The target was a DUF7669 domain-containing protein from Methanoculleus, possibly one domain of a longer chain, and the binder was a nanobody.

Target sequence: MVMVTHREILHAARLLVEITGNNEFTPEEIIVVLKCAGSSHPETDIRTEMRRCSVDSPKHHYTTYDYFEDIGRGRYRLIEKGL

Starting nanobody: QVQLVESGGGLVQAGGSLRLACIASGRTFSDYVMAWFRQAPGKEREFVAAISRSGSYAYYGESVKGRFTISRDNAKNTVYLQMNRLKPEDTAVYFCAALNKGGPAGNLIEFVPFWGQGTQVTVSS

In silico complex, binder last:
């Protein structure tokens, strides 16, 4: 099983923002998009990778990609490199 | 109101290609993310591909990545699905969809405010 990638998550987030017209989303919404596209990745792996891509998360890793900002209450938005 | 009319379906041998088109009438086509879904007999409707309002970004279901290409021409109010290397499992009714902002979480299909009537694609072995 291939680990969920930062690109898969980024692409799902971009689609979701395009659909909703709102640059704000939850991990649950990302999981829905990935599952609809046929992903078999565990939900926990998806949530972990989202945190690794968030600049202000304790899980953020400086060698990863800075796509998201955690805006509170379980919500995220795309920033600079994710736009 | 947006009306969507699909075309380009038909019978094709495995390994072949088809190009679907979907023409939109009514409200401004460029305000919508456009998508293709498909439904095989006895199965739930499956996401195939989506394209951003400008056409600059596309997203694909895992089963069609690398074989299908979605594109749009906003001047003609048309979205396309180029289907290459077709397989029998691609047999389905293909639906064009216009995705509006604001929808319930839970399922990508629940974001679709407007559906076409569908066009049948049959891939023979």

The site was mostly helical, spanning target residues Glu8 to Gly21 and Glu29 to Ser39. It offered nonpolar side chains such as Leu15, Ile19 and Ala37 alongside the charged Arg14 and Glu18. Residues are numbered sequentially along each chain, not by an antibody scheme. Every structure and effect on binding here was computed, not measured.

## Round 1: K101G

Binder Lys101, in CDR3, grazed target Ile19 and Thr20. Upon its replacement by glycine, the complex was predicted to form less readily. The variant could not be placed confidently on the target. Added loop flexibility may have mattered more than the faint contacts.

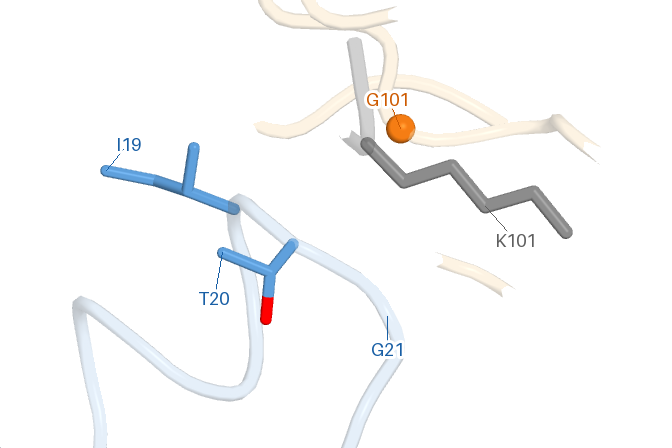
K101G overlaid on the earlier pose near target Ile19 and Thr20, with the old side chain gray, the new residue orange and target residues blue. Each close-up shows one of several predicted models, with close polar atoms joined by dashes; the text counts only contacts that most of the models share.

## Round 2: V33R and S52Y

Binder Val33, in CDR1, packed against target Glu18 and Ile19, and Ser52, in CDR2, against Glu18. Relative to the starting design, V33R with S52Y weakened the predicted association. No reliable pose emerged. Both new side chains were much larger, so either may have crowded the helix.

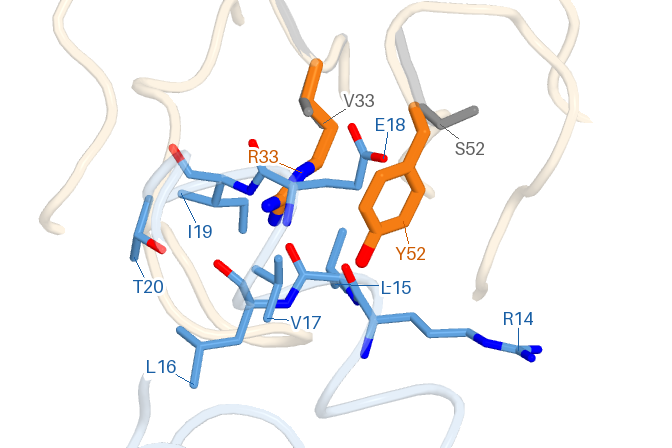
V33R and S52Y overlaid on the earlier pose, near target Glu18 and Ile19.

## Round 3: L108I

Binder Leu108, in CDR3, rested on target Cys36. By the model's reckoning, the L108I variant was a weaker binder than the starting design. Its placement was uncertain. Isoleucine is similarly hydrophobic but branches nearer the backbone, which suggested that shape mattered here.

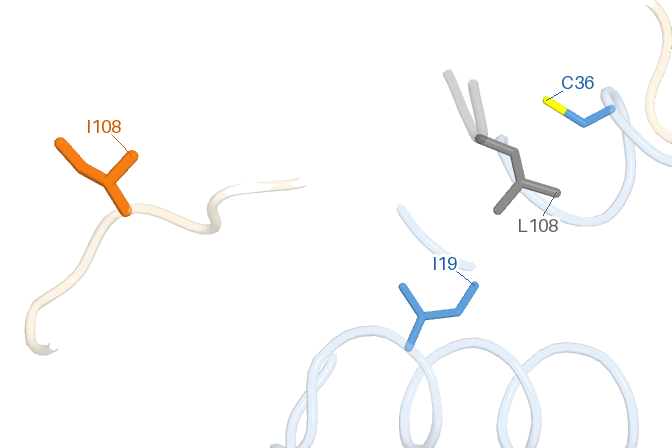
L108I overlaid on the earlier pose, with target Ile19 and Cys36.

## Round 4: Y59S and N100Y

Binder Tyr59, in CDR2, lay across target His11, Ala12, Leu15, Val33 and Ala37, while Asn100, in CDR3, brushed Ile19. Predicted binding of the Y59S and N100Y variant showed a loss against the starting design. No dependable pose was found. Serine probably left a largely nonpolar patch uncovered, although N100Y could also have contributed.

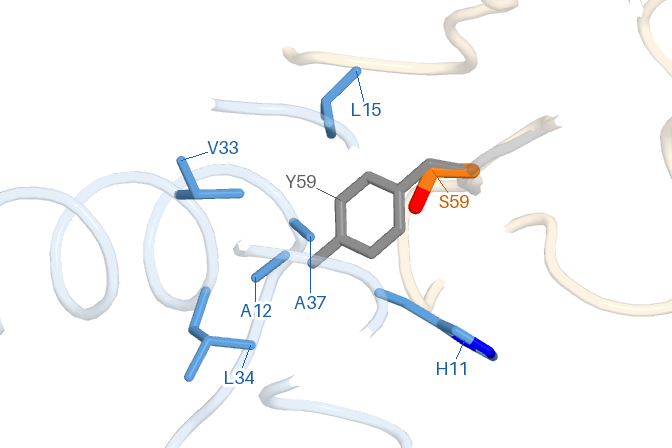
Y59S overlaid on the earlier pose, with target His11, Leu15 and Ala37.

## Round 5: V33K

Binder Val33, against target Glu18 and Ile19, was now replaced alone. Upon V33K, the modelled complex formed less readily, and its arrangement was unclear. Lysine might have paired with Glu18, but a long, charged side chain apparently fitted poorly beside Ile19.

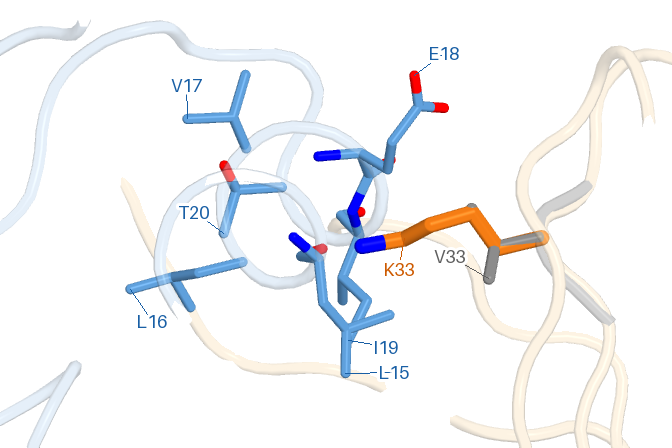
V33K overlaid on the earlier pose, near target Glu18 and Ile19.

## Round 6: V33L and R53F

Binder Val33 sat on target Glu18 and Ile19. Arg53, in CDR2, made a salt bridge with Glu18 and a hydrogen bond to its backbone. Relative to the starting design, V33L with R53F weakened the computed association. The variant had no trustworthy pose. Phenylalanine could supply neither of arginine's polar interactions, and leucine may have been too large.

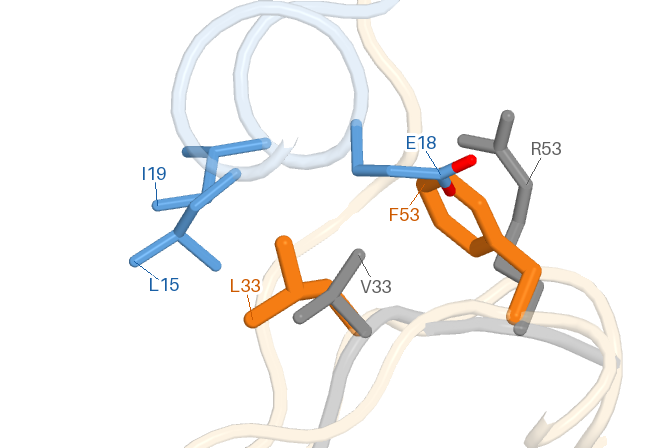
V33L and R53F overlaid on the earlier pose, with target Leu15, Glu18 and Ile19.

## Round 7: G106M

Binder Gly106, in CDR3, made only glancing contact with target Val32. By the model's reckoning, the G106M variant was a stronger binder than the starting design, and it became the best design so far. Methionine also merely grazed Val32, so the contacts did not explain the gain.

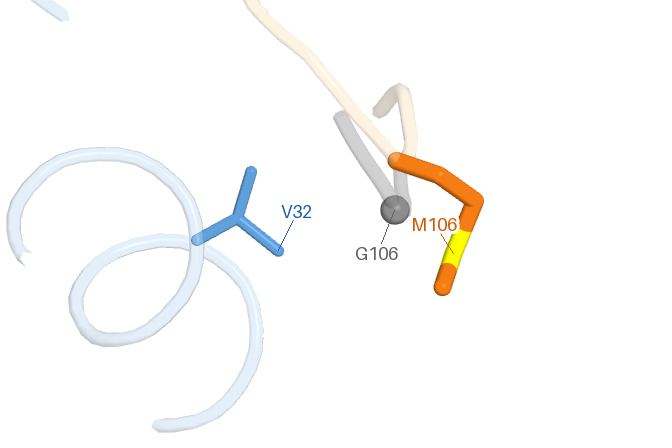
G106M beside target Val32.

## Round 8: Y57E and F111L

Binder Tyr57, in CDR2, now hydrogen-bonded to the backbone of target Arg14 and packed against Arg14 and Glu18. Phe111, in CDR3, lay on Ile19. Predicted binding with Y57E and F111L showed a large loss against the best design so far. No convincing pose remained. Two aromatic rings were gone, and the glutamate may have been repelled by Glu18.

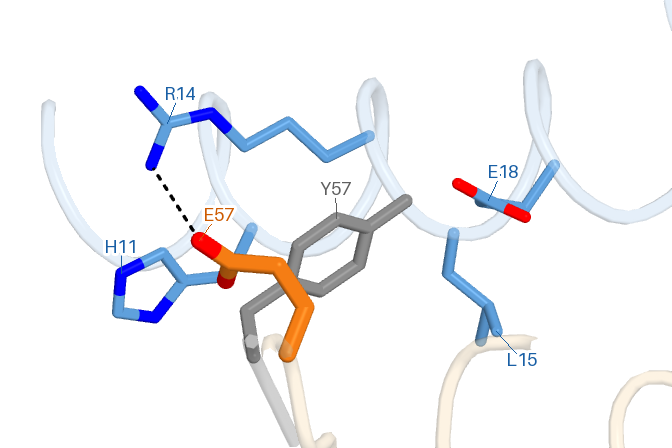
Y57E with target His11, Arg14, Leu15 and Glu18.

## Round 9: G102P and F111N

Binder Gly102, in CDR3, had no persistent target contact in this design, whereas Phe111 packed against Ile19. Upon G102P and F111N, the complex was expected to form less readily. Proline skimmed target Thr20, and asparagine made no lasting contact. Lost nonpolar packing was a plausible cause, though proline could also have distorted the loop.

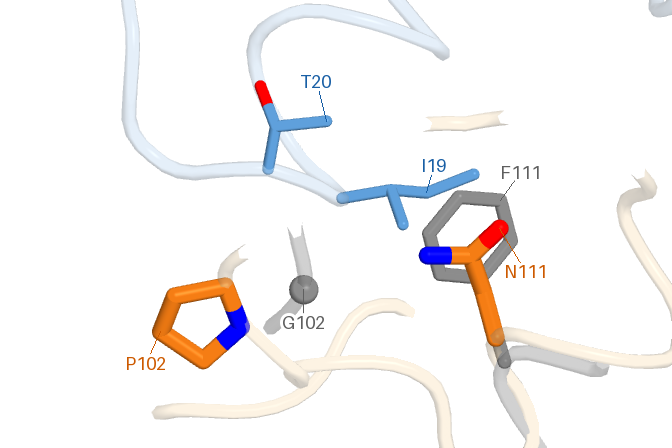
G102P and F111N near target Ile19 and Thr20.

## Round 10: Y57T

Binder Tyr57 contacted target Arg14 and Glu18, with a hydrogen bond to the Arg14 backbone. Relative to the best design so far, Y57T weakened the predicted association. Threonine kept only the packing on Arg14, probably being too short to reach further. A new salt bridge between binder Lys65 and target Glu8 did not make up the difference.

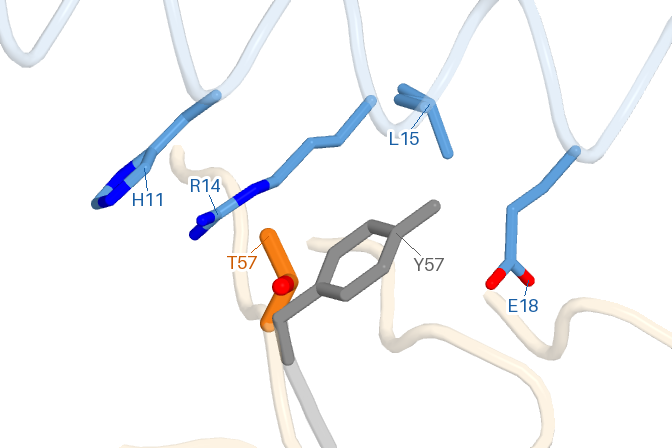
Y57T with target His11, Arg14, Leu15 and Glu18.

## Round 11: N100S and K101G

Binder Asn100 lightly touched target Ile19, and Lys101 both Ile19 and Thr20. By the model's reckoning, the N100S and K101G variant was a stronger binder than the best design so far, and both replacements were kept.

Their own contacts stayed faint, but binder Phe111 gained packing on target Leu16, perhaps because the loop settled differently. K101G had been unfavorable alone in the starting design, so its effect may have depended on Ser100 or Met106.

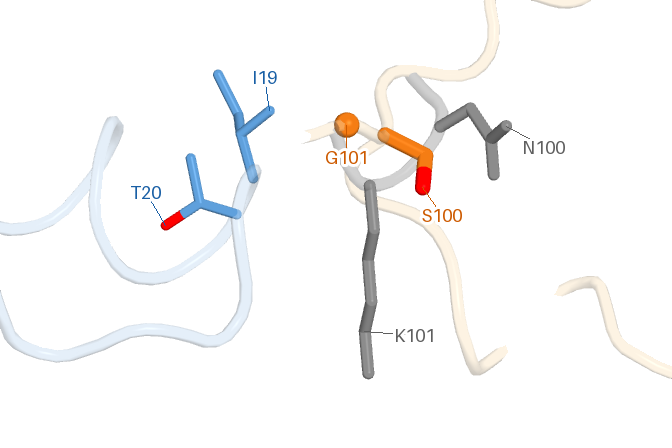
N100S and K101G near target Ile19 and Thr20.

## Round 12: Y57V and L99F

Binder Tyr57 now hydrogen-bonded to the backbone of target His11 and packed against His11, Arg14 and Leu15. Leu99, in CDR3, rested on Ile19. Predicted binding with Y57V and L99F fell far below that of the best design so far. The variant could not be positioned reliably. Valine may have been too short, phenylalanine too bulky, or both.

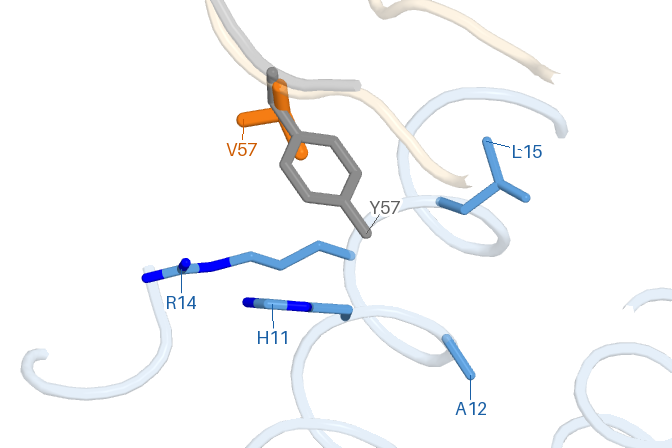
Y57V overlaid on the earlier pose, with target His11, Arg14 and Leu15.

## Round 13: Y57L and M106S

Binder Tyr57 lay against target His11, Arg14 and Leu15, hydrogen-bonding to the His11 backbone, and Met106 grazed Val32. Upon Y57L and M106S, the modelled complex formed about as readily, and neither replacement was kept. Leucine packed only on Arg14, while serine still brushed Val32. Tyrosine's hydrogen bond thus seemed dispensable, at least in this combination.

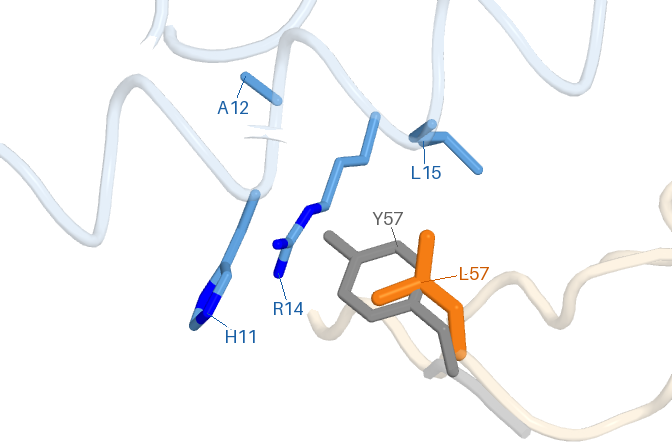
Y57L with target His11, Arg14 and Leu15.

## Round 14: L99F and G102A

Binder Leu99 packed against target Ile19, and Gly102 just reached Thr20. Relative to the best design so far, L99F with G102A greatly weakened the predicted association. No credible pose emerged. Both variants carrying L99F had fared very poorly, hinting at too little room for a ring, although it was never tried alone.

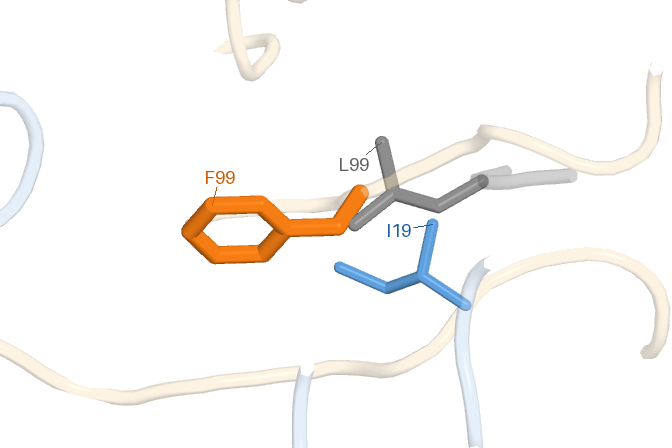
L99F beside target Ile19.

## Round 15: A58P and G102S

Binder Ala58, in CDR2, had no consistent target contact, and Gly102 skimmed Thr20. By the model's reckoning, the A58P and G102S variant was a stronger binder than the best design so far, and it took that place. Neither new residue held a steady contact, but binder Arg53 gained packing on target Glu18. Proline may have stiffened CDR2, or serine restrained CDR3; their shares could not be separated.

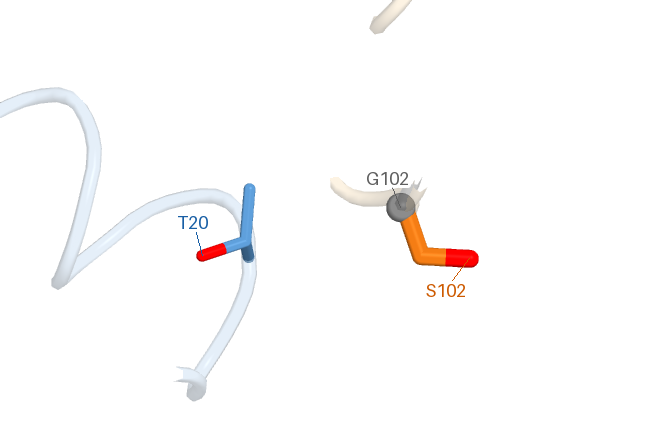
G102S near target Thr20.

## Round 16: R53P and S100V

Binder Arg53 held target Glu18 through a salt bridge, packing and two hydrogen bonds, one using each residue's backbone. Ser100 brushed Ile19. Predicted binding with R53P and S100V showed a large loss against the best design so far. The pose became uncertain. Proline lacks both a charge and a backbone NH, so it probably undid this network, whatever valine contributed.

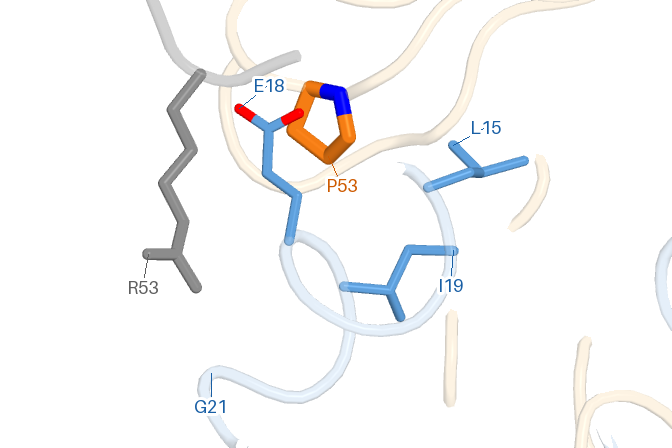
R53P overlaid on the earlier pose, near target Glu18 and Ile19.

## Round 17: R53M

Binder Arg53, with its salt bridge, hydrogen bonds and packing on target Glu18, was now replaced alone. Upon R53M, the complex was predicted to form far less readily.

The nanobody shifted, with methionine packing on target Ala37 and forming a backbone-to-backbone hydrogen bond with Cys36. Binder Ser52 lost its contact with Glu18, and Asn107 its contact with Cys36. Because methionine is long but uncharged, arginine's charged, hydrogen-bonding tip appeared to anchor the pose.

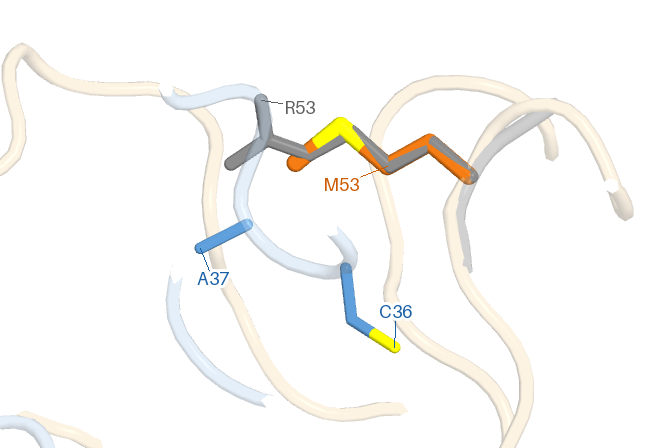
R53M with target Cys36 and Ala37, the old binder overlaid on the new pose.

## Round 18: Y59L and M106W

Binder Tyr59 covered target His11, Ala12, Leu15, Val33 and Ala37, and Met106 grazed Val32. Relative to the best design so far, Y59L with M106W left the predicted association about the same, and neither was kept.

Leucine retained Leu15 and Ala37, while tryptophan hardly touched Val32. Binder Val33, Phe47 and Tyr57 gained packing on target Leu15, Cys36 and His11, respectively. Binder Ala50 lost Leu15, Ser52 lost Glu18, and Arg53 lost its hydrogen bond to the Glu18 backbone. These changes may have roughly cancelled.

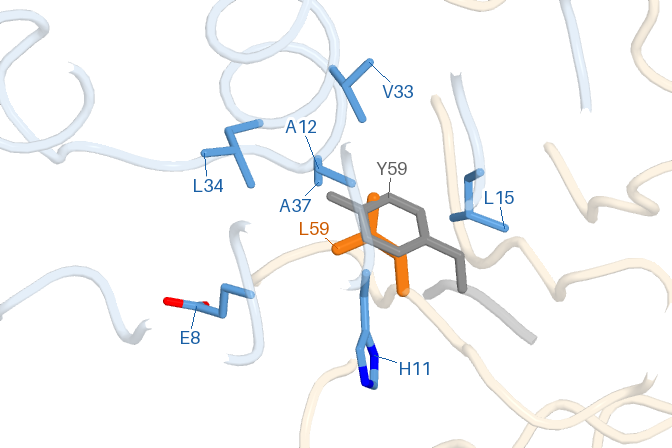
Y59L with target His11, Leu15, Val33 and Ala37.

## The resulting design and its lessons

The best design overall came from round 15 and carried A58P, N100S, K101G, G102S and G106M. It was predicted to bind far better than the start, with moderate confidence in the modelled interface.

Final nanobody: QVQLVESGGGLVQAGGSLRLACIASGRTFSDYVMAWFRQAPGKEREFVAAISRSGSYPYYGESVKGRFTISRDNAKNTVYLQMNRLKPEDTAVYFCAALSGSGPAMNLIEFVPFWGQGTQVTVSS

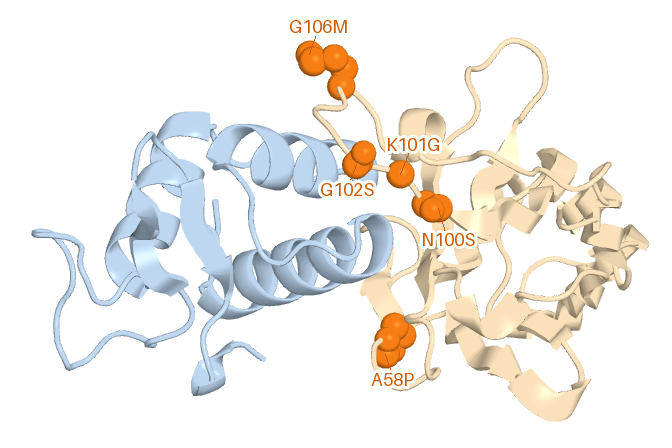
The whole final complex, with the target pale blue, the binder pale orange and side chains differing from the start as orange spheres.

The predictions favored arginine at binder position 53, paired with target Glu18, and nonpolar cover for target Ile19 from binder Val33, Leu99 and Phe111, the last also reaching Leu16 and Thr20. They favored tyrosine at binder position 59 over target Leu15 and Ala37, and tyrosine at 57 against Arg14. Leucine was tolerated at either, each time alongside a second replacement. On target Cys36, binder Leu108 was preferred to isoleucine.

The predictions argued against removing the charge at binder position 53 or using lysine at 33, threonine at 57 or isoleucine at 108. With less certainty, since these came in pairs, they disfavored a ring at 99, serine at 59 and smaller residues at 111. What they favored overall was keeping the charged anchor and close nonpolar packing intact while varying loop residues at the edge of the interface, where every retained replacement lay.